User: The target is an alkaline proteinase inhibitor/outer membrane lipoprotein Omp19 domain-containing protein from Hyphomicrobiales.

Target sequence: MTRQFFAAALISIGLCACAAPSPSGEPRAMFSLPVTGQFGSVPAAGQATAYSDGVGKFWVQTPGGARCSGEYQVRDPSPALVVPGKCTNGKSGQIVITRTANLMSGSAIVRLSDGTRGQFVFGDLTYGQTFGAGGSAQVR

Starting minibinder: NKSKKEMSQKDLILISKIVKQLKKYQDEIGYSSEFIYRITIENVKEKFGLSEEDAEFKVDVALFKLQ

Predicted complex (target, then binder):
Amino acid sequence: MTRQFFAAALISIGLCACAAPSPSGEPRAMFSLPVTGQFGSVPAAGQATAYSDGVGKFWVQTPGGARCSGEYQVRDPSPALVVPGKCTNGKSGQIVITRTANLMSGSAIVRLSDGTRGQFVFGDLTYGQTFGAGGSAQVR
Amino acid sequence: NKSKKEMSQKDLILISKIVKQLKKYQDEIGYSSEFIYRITIENVKEKFGLSEEDAEFKVDVALFKLQ
């Protein structure tokens, strides 16, 4: 039975040659929502964006201009997403993102390398109801 | 000369939602008006793929129409 090696060779060459366009040079922003919260007692706000290639990006910025950002996979089914974060002031940390079932609302808890904590919400969640009075220390 | 800076009704609504969301937490979190203005511009830059100057113009027009 020798017919399979003819078909395999032709299919491989044809597919590589015909799939010329790059899948996307520029992914589109599908949704973009303001992010609100604070690092400790320092206010911060920013944006969370879901892109057409399935990448989620967010950033938050302080009044002093420090910006912290991270990326996540929009379609990750995990109930909590744990991703690295990096700040323009050289700090880094971990970000835990919890989303509602429709993926359009959520909260984030940030721990930076210097021990700074951040708490943020986006979408239909309210900051006070998510984190309670004082806006901190609801995480165990 | 040919370019015309116009604000569509859809753009006005989207920018207004950003401003209102930030203002919602002005007292609770302590956002200053200047901080809200700056963050709104940054949101508009990335949402619409604009330069800072063009985003600032859109935000200025939106805020003027909302007053």
């Amino acid at each position: 039975m020798t017919r399979q090696f003819f078909a395999a060779a032709l299919i491989s060459i044809g597919l590589c040659a015909c799939a010329a366009p790059s899948p996307s040079g520029e992914p589109r922003a599908m949704f973009s929502l303001p992010v609100t919260g604070q690092f400790g007692s320092v206010p911060a706000a920013g944006q969370a964006t879901a892109y057409s290639d399935g990448v989620g990006k967010f950033w938050v910025q302080t009044p002093g201009g420090a910006r912290c950002s991270g990326e996540y996979q929009v379609r990750d089914p995990s109930p909590a997403l744990v991703v690295p974060g990096k700040c323009t002031n050289g700090k880094s940390g971990q970000i835990v993102i919890t989303r509602t079932a429709n993926l359009m609302s959520g909260s984030a808890i940030v721990r930076l390398s210097d021990g700074t904590r951040g708490q943020f919400v986006f979408g239909d969640l309210t900051y006070g109801q998510t984190f309670g009075a004082g806006g901190s220390a609801q995480v165990r | 000369n040919k370019s015309k800076k116009e604000m569509s009704q859809k753009d006005l609504i989207l920018i207004s939602k950003i401003v209102k969301q930030l203002k919602k937490y002005q007292d609770e979190i302590g956002y200053s008006s200047e901080f809200i203005y700056r963050i709104t511009i940054e949101n508009v830059k990335e949402k619409f793929g604009l330069s800072e100057e063009d985003a600032e113009f859109k935000v200025d027009v939106a805020l003027f129409k909302l007053q």

Reply: All structures and binding effects discussed here are computed by a model rather than measured.

User: What do the binder substitutions p.Leu22Glu, p.Glu42Gly and p.Glu46Tyr do in the first trial?

Reply: The variant is predicted to bind far more weakly. In the starting binder, Glu42 and Glu46 both lie against target Trp59 and form salt bridges with target Arg67, while Leu22 grazes target Thr36 and Ala45. No reliable pose emerges, but losing both acids beside the arginine is a plausible cause. The start remains the parent sequence.

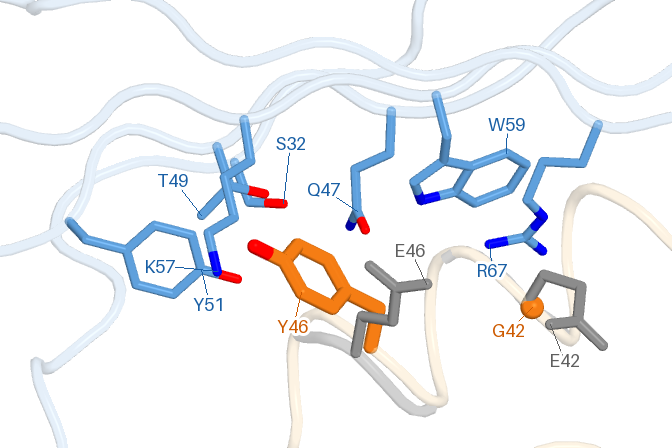
Binder p.Glu46Tyr and p.Glu42Gly are overlaid on the parent's pose near target Trp59 and Arg67, with old side chains gray, new ones orange and target residues blue. Here and below, any dashes link polar atoms that lie close in one sampled model; only those that persist from model to model count as bonds in the text.

User: What about p.Ile29Met with p.Tyr31Phe?

Reply: The calculation strongly disfavors the pair. In the binder's loop, Ile29 nestles against target Gly37, Gln38, Pro43 and Tyr127, and Tyr31 hydrogen-bonds to the backbone of target Gly37 and Ala44. The variant cannot be placed confidently. Phenylalanine's missing hydroxyl may matter, as may methionine's flexibility.

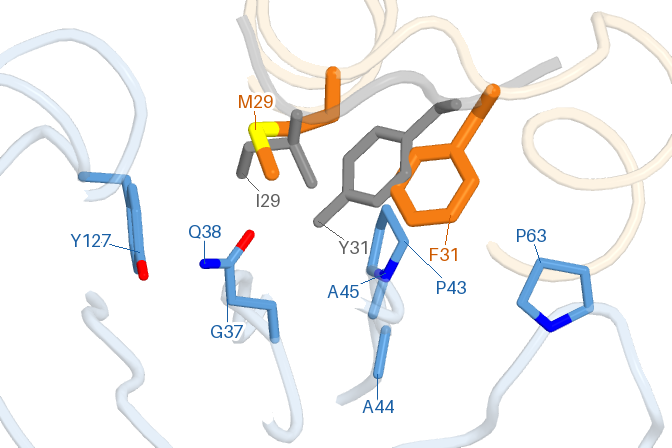
Binder p.Tyr31Phe and p.Ile29Met appear with target Gly37, Pro43, Ala44 and Tyr127.

User: How do p.Ile18Trp, p.Glu28Val and p.Gly30Val fare?

Reply: Predicted binding is much weaker, with no dependable pose. In the parent sequence, Ile18 rests on target Pro34, Glu28 hydrogen-bonds to the backbone of target Gly128, and Gly30 brushes target Pro43. Tryptophan might crowd the proline, while the valines remove a polar group and could strain the loop.

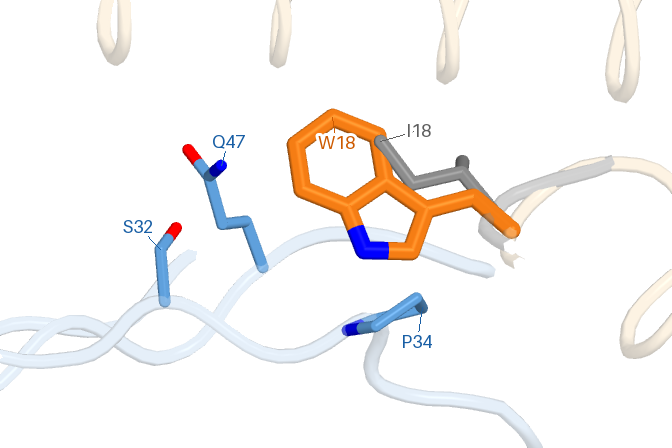
Binder p.Ile18Trp is overlaid on the parent's pose beside target Ser32, Pro34 and Gln47.

User: And p.Lys10Glu, p.Gln21His and p.Asn43Gln?

Reply: This variant is predicted to bind more tightly and becomes the parent sequence. On the binder's first helix, His21 keeps the contact with target Pro34 and adds a hydrogen bond to target Thr36. On the second, the longer Gln43 still bonds to the backbone of target Gly46 and now reaches target Trp59, though it loses asparagine's hydrogen bonds to target Gln47. Binder position 10 has no lasting contact either way.

The pose also shifts. Binder Glu46 and Lys47 gain hydrogen bonds to target Gln47 and Ser32, respectively. Binder Ile39 and Glu46 stop packing against target Trp59, and Glu46 loses its salt bridge. No single substitution can take the credit.

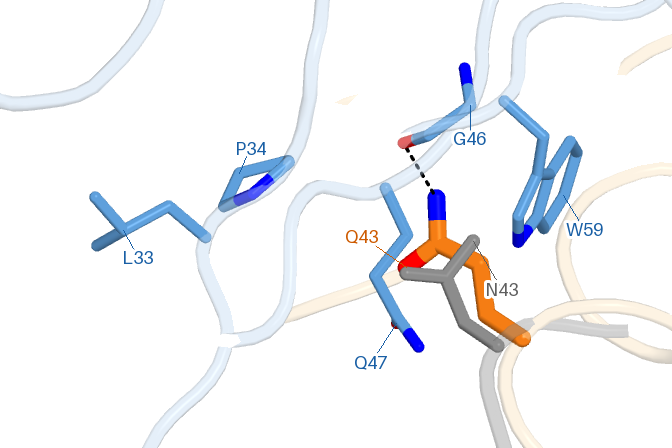
Binder p.Asn43Gln is shown with target Gly46, Gln47 and Trp59.

User: What happens with p.Ile29Glu and p.Glu46Gln?

Reply: They are heavily disfavored by the calculation, which leaves the pose uncertain. Binder Glu29 would bring a charge where isoleucine meets target Pro43 and Tyr127, probably a poor exchange. Binder Gln46 could also alter the hydrogen bonds that glutamate makes with target Gln47 and Trp59.

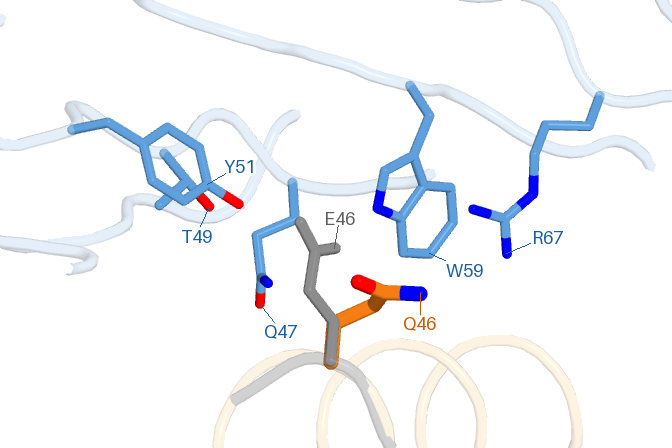
Binder p.Glu46Gln is overlaid on the parent's pose near target Gln47, Trp59 and Arg67.

User: What about p.Ser33Asp and p.Lys47Gln?

Reply: The calculation favors them, and both join the parent sequence. Binder residue 47 trades lysine's hydrogen bond to target Ser32 for one to the target's own Gln47, a pairing that may suit amides because they both donate and accept. Binder position 33 makes no steady contact before or after, though it could contribute indirectly.

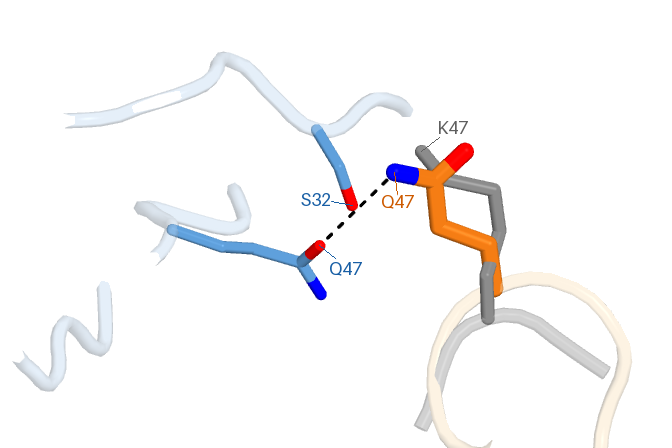
Binder p.Lys47Gln appears beside target Ser32 and Gln47.

User: How does the trial of p.Tyr31Trp and p.Gln43Ser turn out?

Reply: The design is predicted to bind far more weakly, and its placement is unclear. Binder Tyr31 fits against target Thr36, Pro43, Ala44 and Ala45, where tryptophan may be too bulky to keep the same hydrogen bonds. Serine is probably too short to replace binder Gln43 against target Gly46, Gln47 and Trp59.

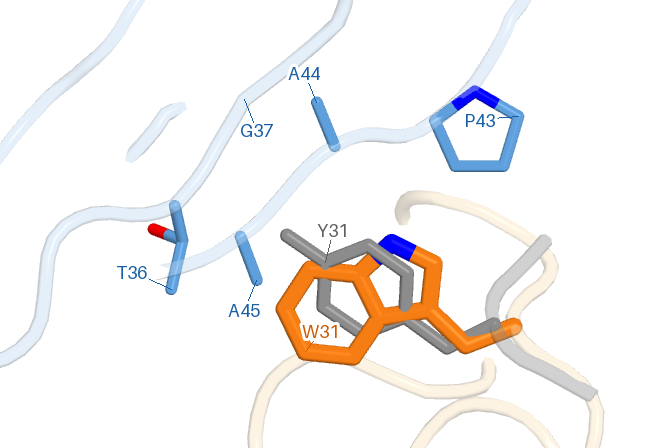
Binder p.Tyr31Trp is shown among target Thr36, Gly37, Pro43, Ala44 and Ala45.

User: And p.Tyr25Asn, p.Phe35Glu and p.Gln47Ala?

Reply: Much weaker binding is predicted, without a trustworthy pose. In the parent sequence, Tyr25 leans on target Thr36 and Tyr127, and Phe35 covers target Ala44, Ala45, Gln61, Thr62 and Pro63. Replacing both rings with smaller polar groups likely sacrifices that packing, and alanine cannot keep the side-chain hydrogen bond to target Gln47.

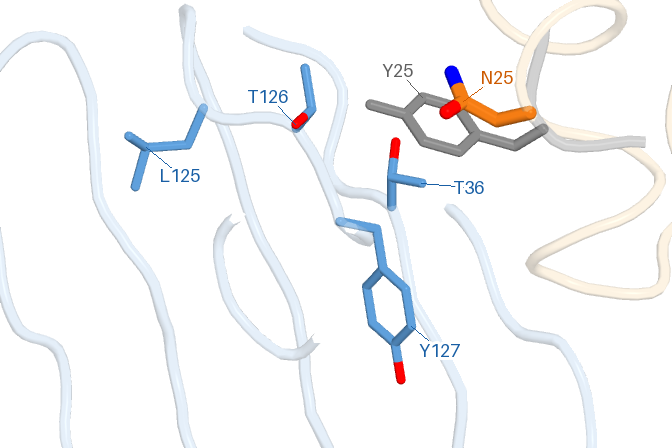
Binder p.Tyr25Asn is overlaid on the parent's pose near target Thr36 and Tyr127.

User: What do p.Ile29Phe and p.Gln43Asn do?

Reply: Predicted binding is essentially unchanged, so the parent sequence stays. Binder Phe29 keeps most of isoleucine's neighbors, exchanging target Pro43 for Thr36. Binder Asn43 recovers its hydrogen bonds to target Gln47, and binder Glu46 its salt bridge to target Arg67. However, binder His21 loses its bond to target Thr36, and binder Tyr25 lets go of target Tyr127. The gains and losses may cancel.

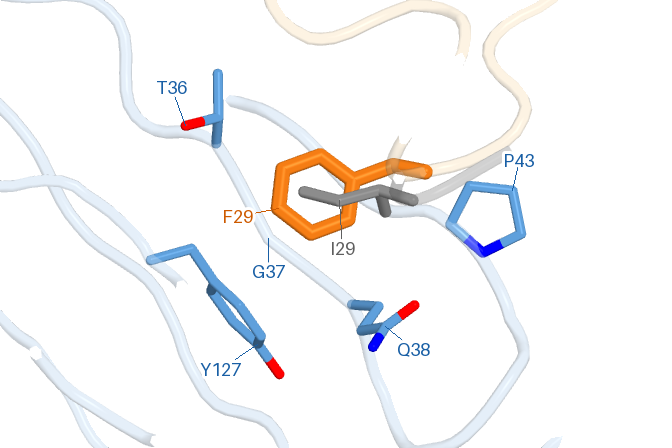
Binder p.Ile29Phe appears with target Thr36, Gly37, Gln38, Pro43 and Tyr127.

User: What about p.Phe35Leu with p.Glu46Leu?

Reply: This pair is strongly disfavored by the calculation, and no convincing pose results. At binder position 35, leucine may cover the patch around target Ala45 and Pro63 less fully than a flat ring. At position 46, its side chain cannot hydrogen-bond to target Gln47 or Trp59.

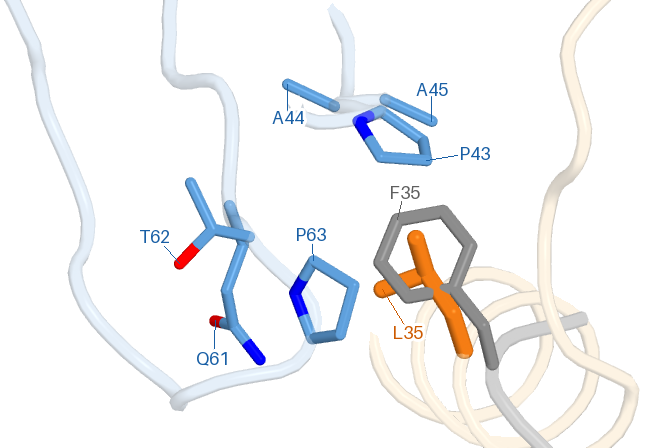
Binder p.Phe35Leu is overlaid on the parent's pose by target Ala44, Ala45, Gln61 and Pro63.

User: How do p.Glu28Arg and p.Glu46Lys fare?

Reply: With both charges reversed, the design is predicted to bind much more weakly. The binder's glutamates accept hydrogen bonds, Glu28 from target Gly128 and Glu46 from target Gln47 and Trp59. The new pose is unreliable, but basic side chains cannot fill that role, and target Arg67 may repel the lysine.

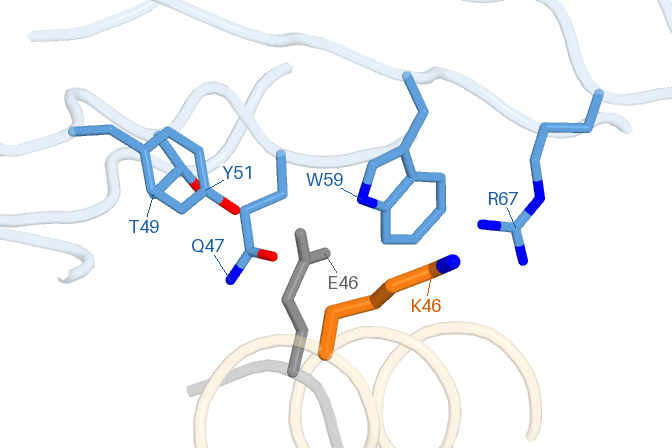
Binder p.Glu46Lys is shown near target Gln47, Trp59 and Arg67.

User: And p.Ser51Asn with p.Phe57Tyr?

Reply: Tighter binding is predicted, and both substitutions enter the parent sequence. Binder position 51 lies in a loop and position 57 in the third helix. Neither touches the target consistently before or after, so the contacts do not explain the gain.

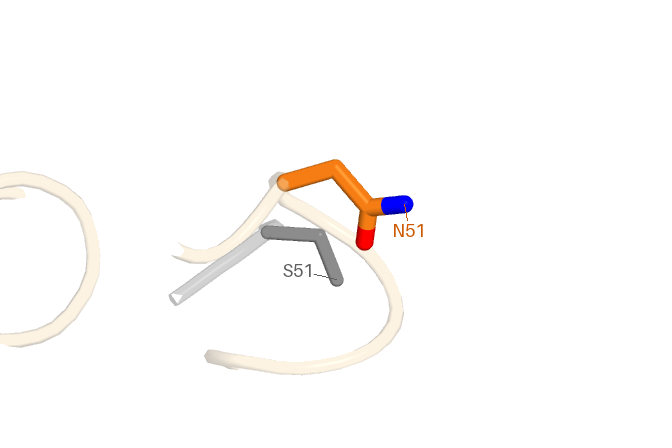
Binder p.Ser51Asn is shown, with no target residue close enough to draw.

User: What happens with p.Glu28Val and p.Arg38Lys?

Reply: The calculation disfavors them by a wide margin. Binder Val28 loses glutamate's hydrogen bond to the backbone of target Gly128, and binder Lys38 loses arginine's glancing contact with target Gln61. The bond from binder His21 to target Thr36 also disappears. Glu28 may therefore anchor the binder's loop, although this trial does not isolate it.

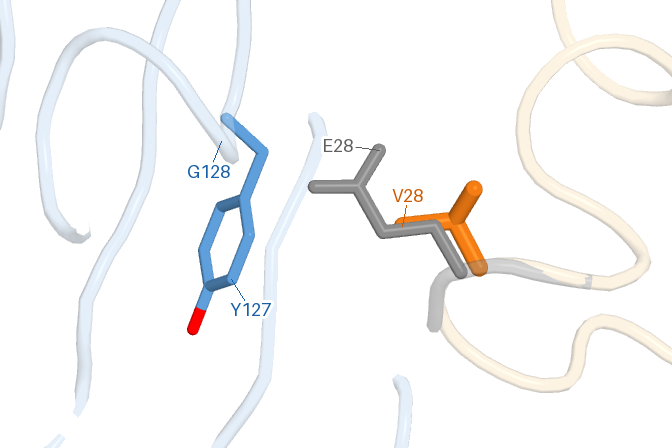
Binder p.Glu28Val appears beside target Tyr127 and Gly128.

User: What about p.Ile29Tyr, p.Phe35Met and p.Glu42Asp?

Reply: This variant is predicted to bind far more weakly and has no well-defined pose. Aspartate keeps the charge of binder Glu42 but may fall short of target Trp59 and Arg67. Methionine removes the ring lying against target Pro63, and tyrosine adds bulk and a hydroxyl near target Gln38. Any of these could contribute.

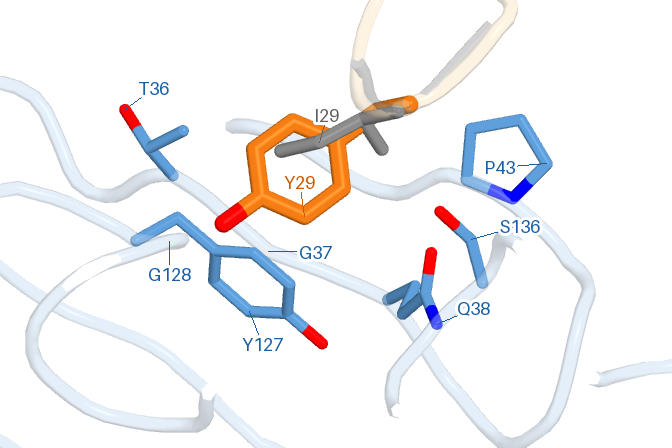
Binder p.Ile29Tyr is overlaid on the parent's pose near target Gln38, Pro43 and Tyr127.

User: How do p.His21Phe, p.Tyr31Lys and p.Glu42Phe turn out?

Reply: They are sharply disfavored by the calculation. The parent sequence uses these positions to hydrogen-bond to target Thr36, grip the backbone of target Gly37 and Ala44, and pair with target Arg67. The variant's placement is uncertain, but phenylalanine offers no polar group, and lysine probably imitates tyrosine's rigid ring poorly.

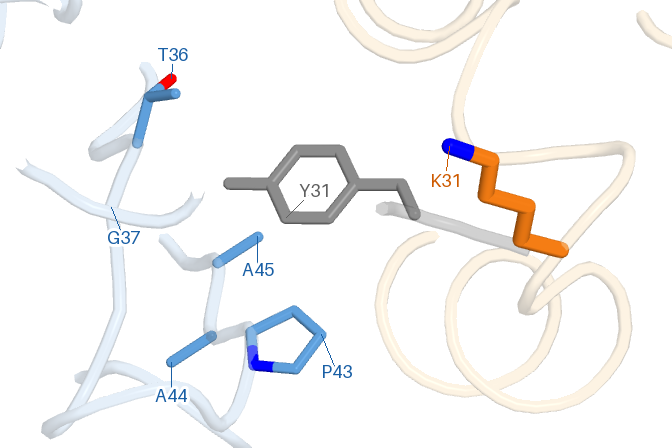
Binder p.Tyr31Lys is overlaid on the parent's pose among target Gly37, Pro43 and Ala44.

User: And p.Tyr31Met with p.Gln47His?

Reply: Predicted binding is much weaker, so the parent sequence stands. No credible pose is available to show why. Methionine lacks the ring and hydroxyl that binder Tyr31 presents to target Gly37, Pro43 and Ala44, and histidine may not reproduce binder Gln47's packing and hydrogen bond with target Gln47.

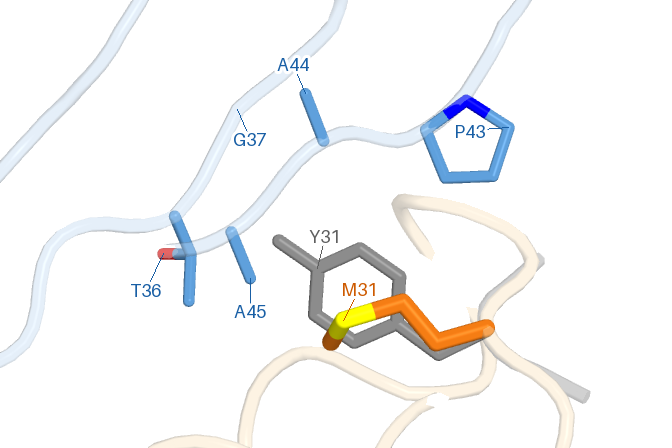
Binder p.Tyr31Met is shown with target Thr36, Gly37, Pro43 and Ala44.

User: Which design is best overall?

Reply: It is the one carrying p.Lys10Glu, p.Gln21His, p.Ser33Asp, p.Asn43Gln, p.Lys47Gln, p.Ser51Asn and p.Phe57Tyr. It is predicted to bind far more tightly than the start, with a confidently modelled interface.

Final sequence: NKSKKEMSQEDLILISKIVKHLKKYQDEIGYSDEFIYRITIEQVKEQFGLNEEDAEYKVDVALFKLQ

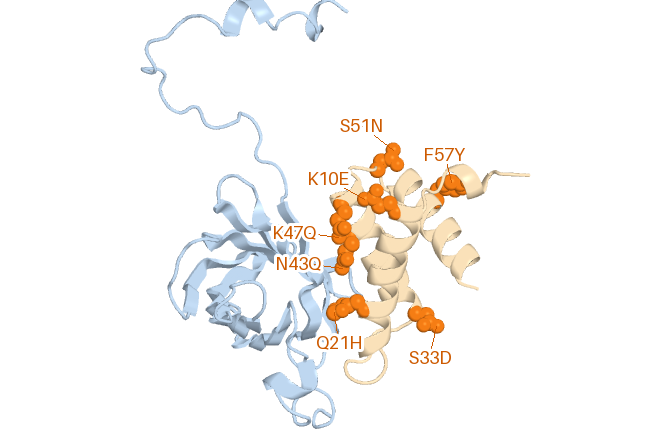
The whole final complex shows the target in pale blue and the binder in pale orange, with side chains that differ from the start as orange spheres.

User: What does this target want from a binder?

Reply: The predictions favor a nonpolar, largely aromatic core. Binder Tyr31 bonds to the backbone of target Gly37 and Ala44, binder Phe35 covers target Ala45 and Pro63, and binder Tyr25 and Ile29 meet target Tyr127. Phenylalanine is tolerated at binder position 29, at least alongside Asn43.

Around that core, they favor polar side chains with enough reach. On the binder, these are His21 for target Thr36, Glu28 for target Gly128, Glu42 for target Arg67, and Gln43, Glu46 and Gln47 for the patch formed by target Gly46, Gln47 and Trp59.

They argue against replacing binder Tyr31 or Phe35, putting a charge at position 29, or giving up the glutamates at 28, 42 and 46. Because every trial combines substitutions, these preferences for individual positions remain inferences.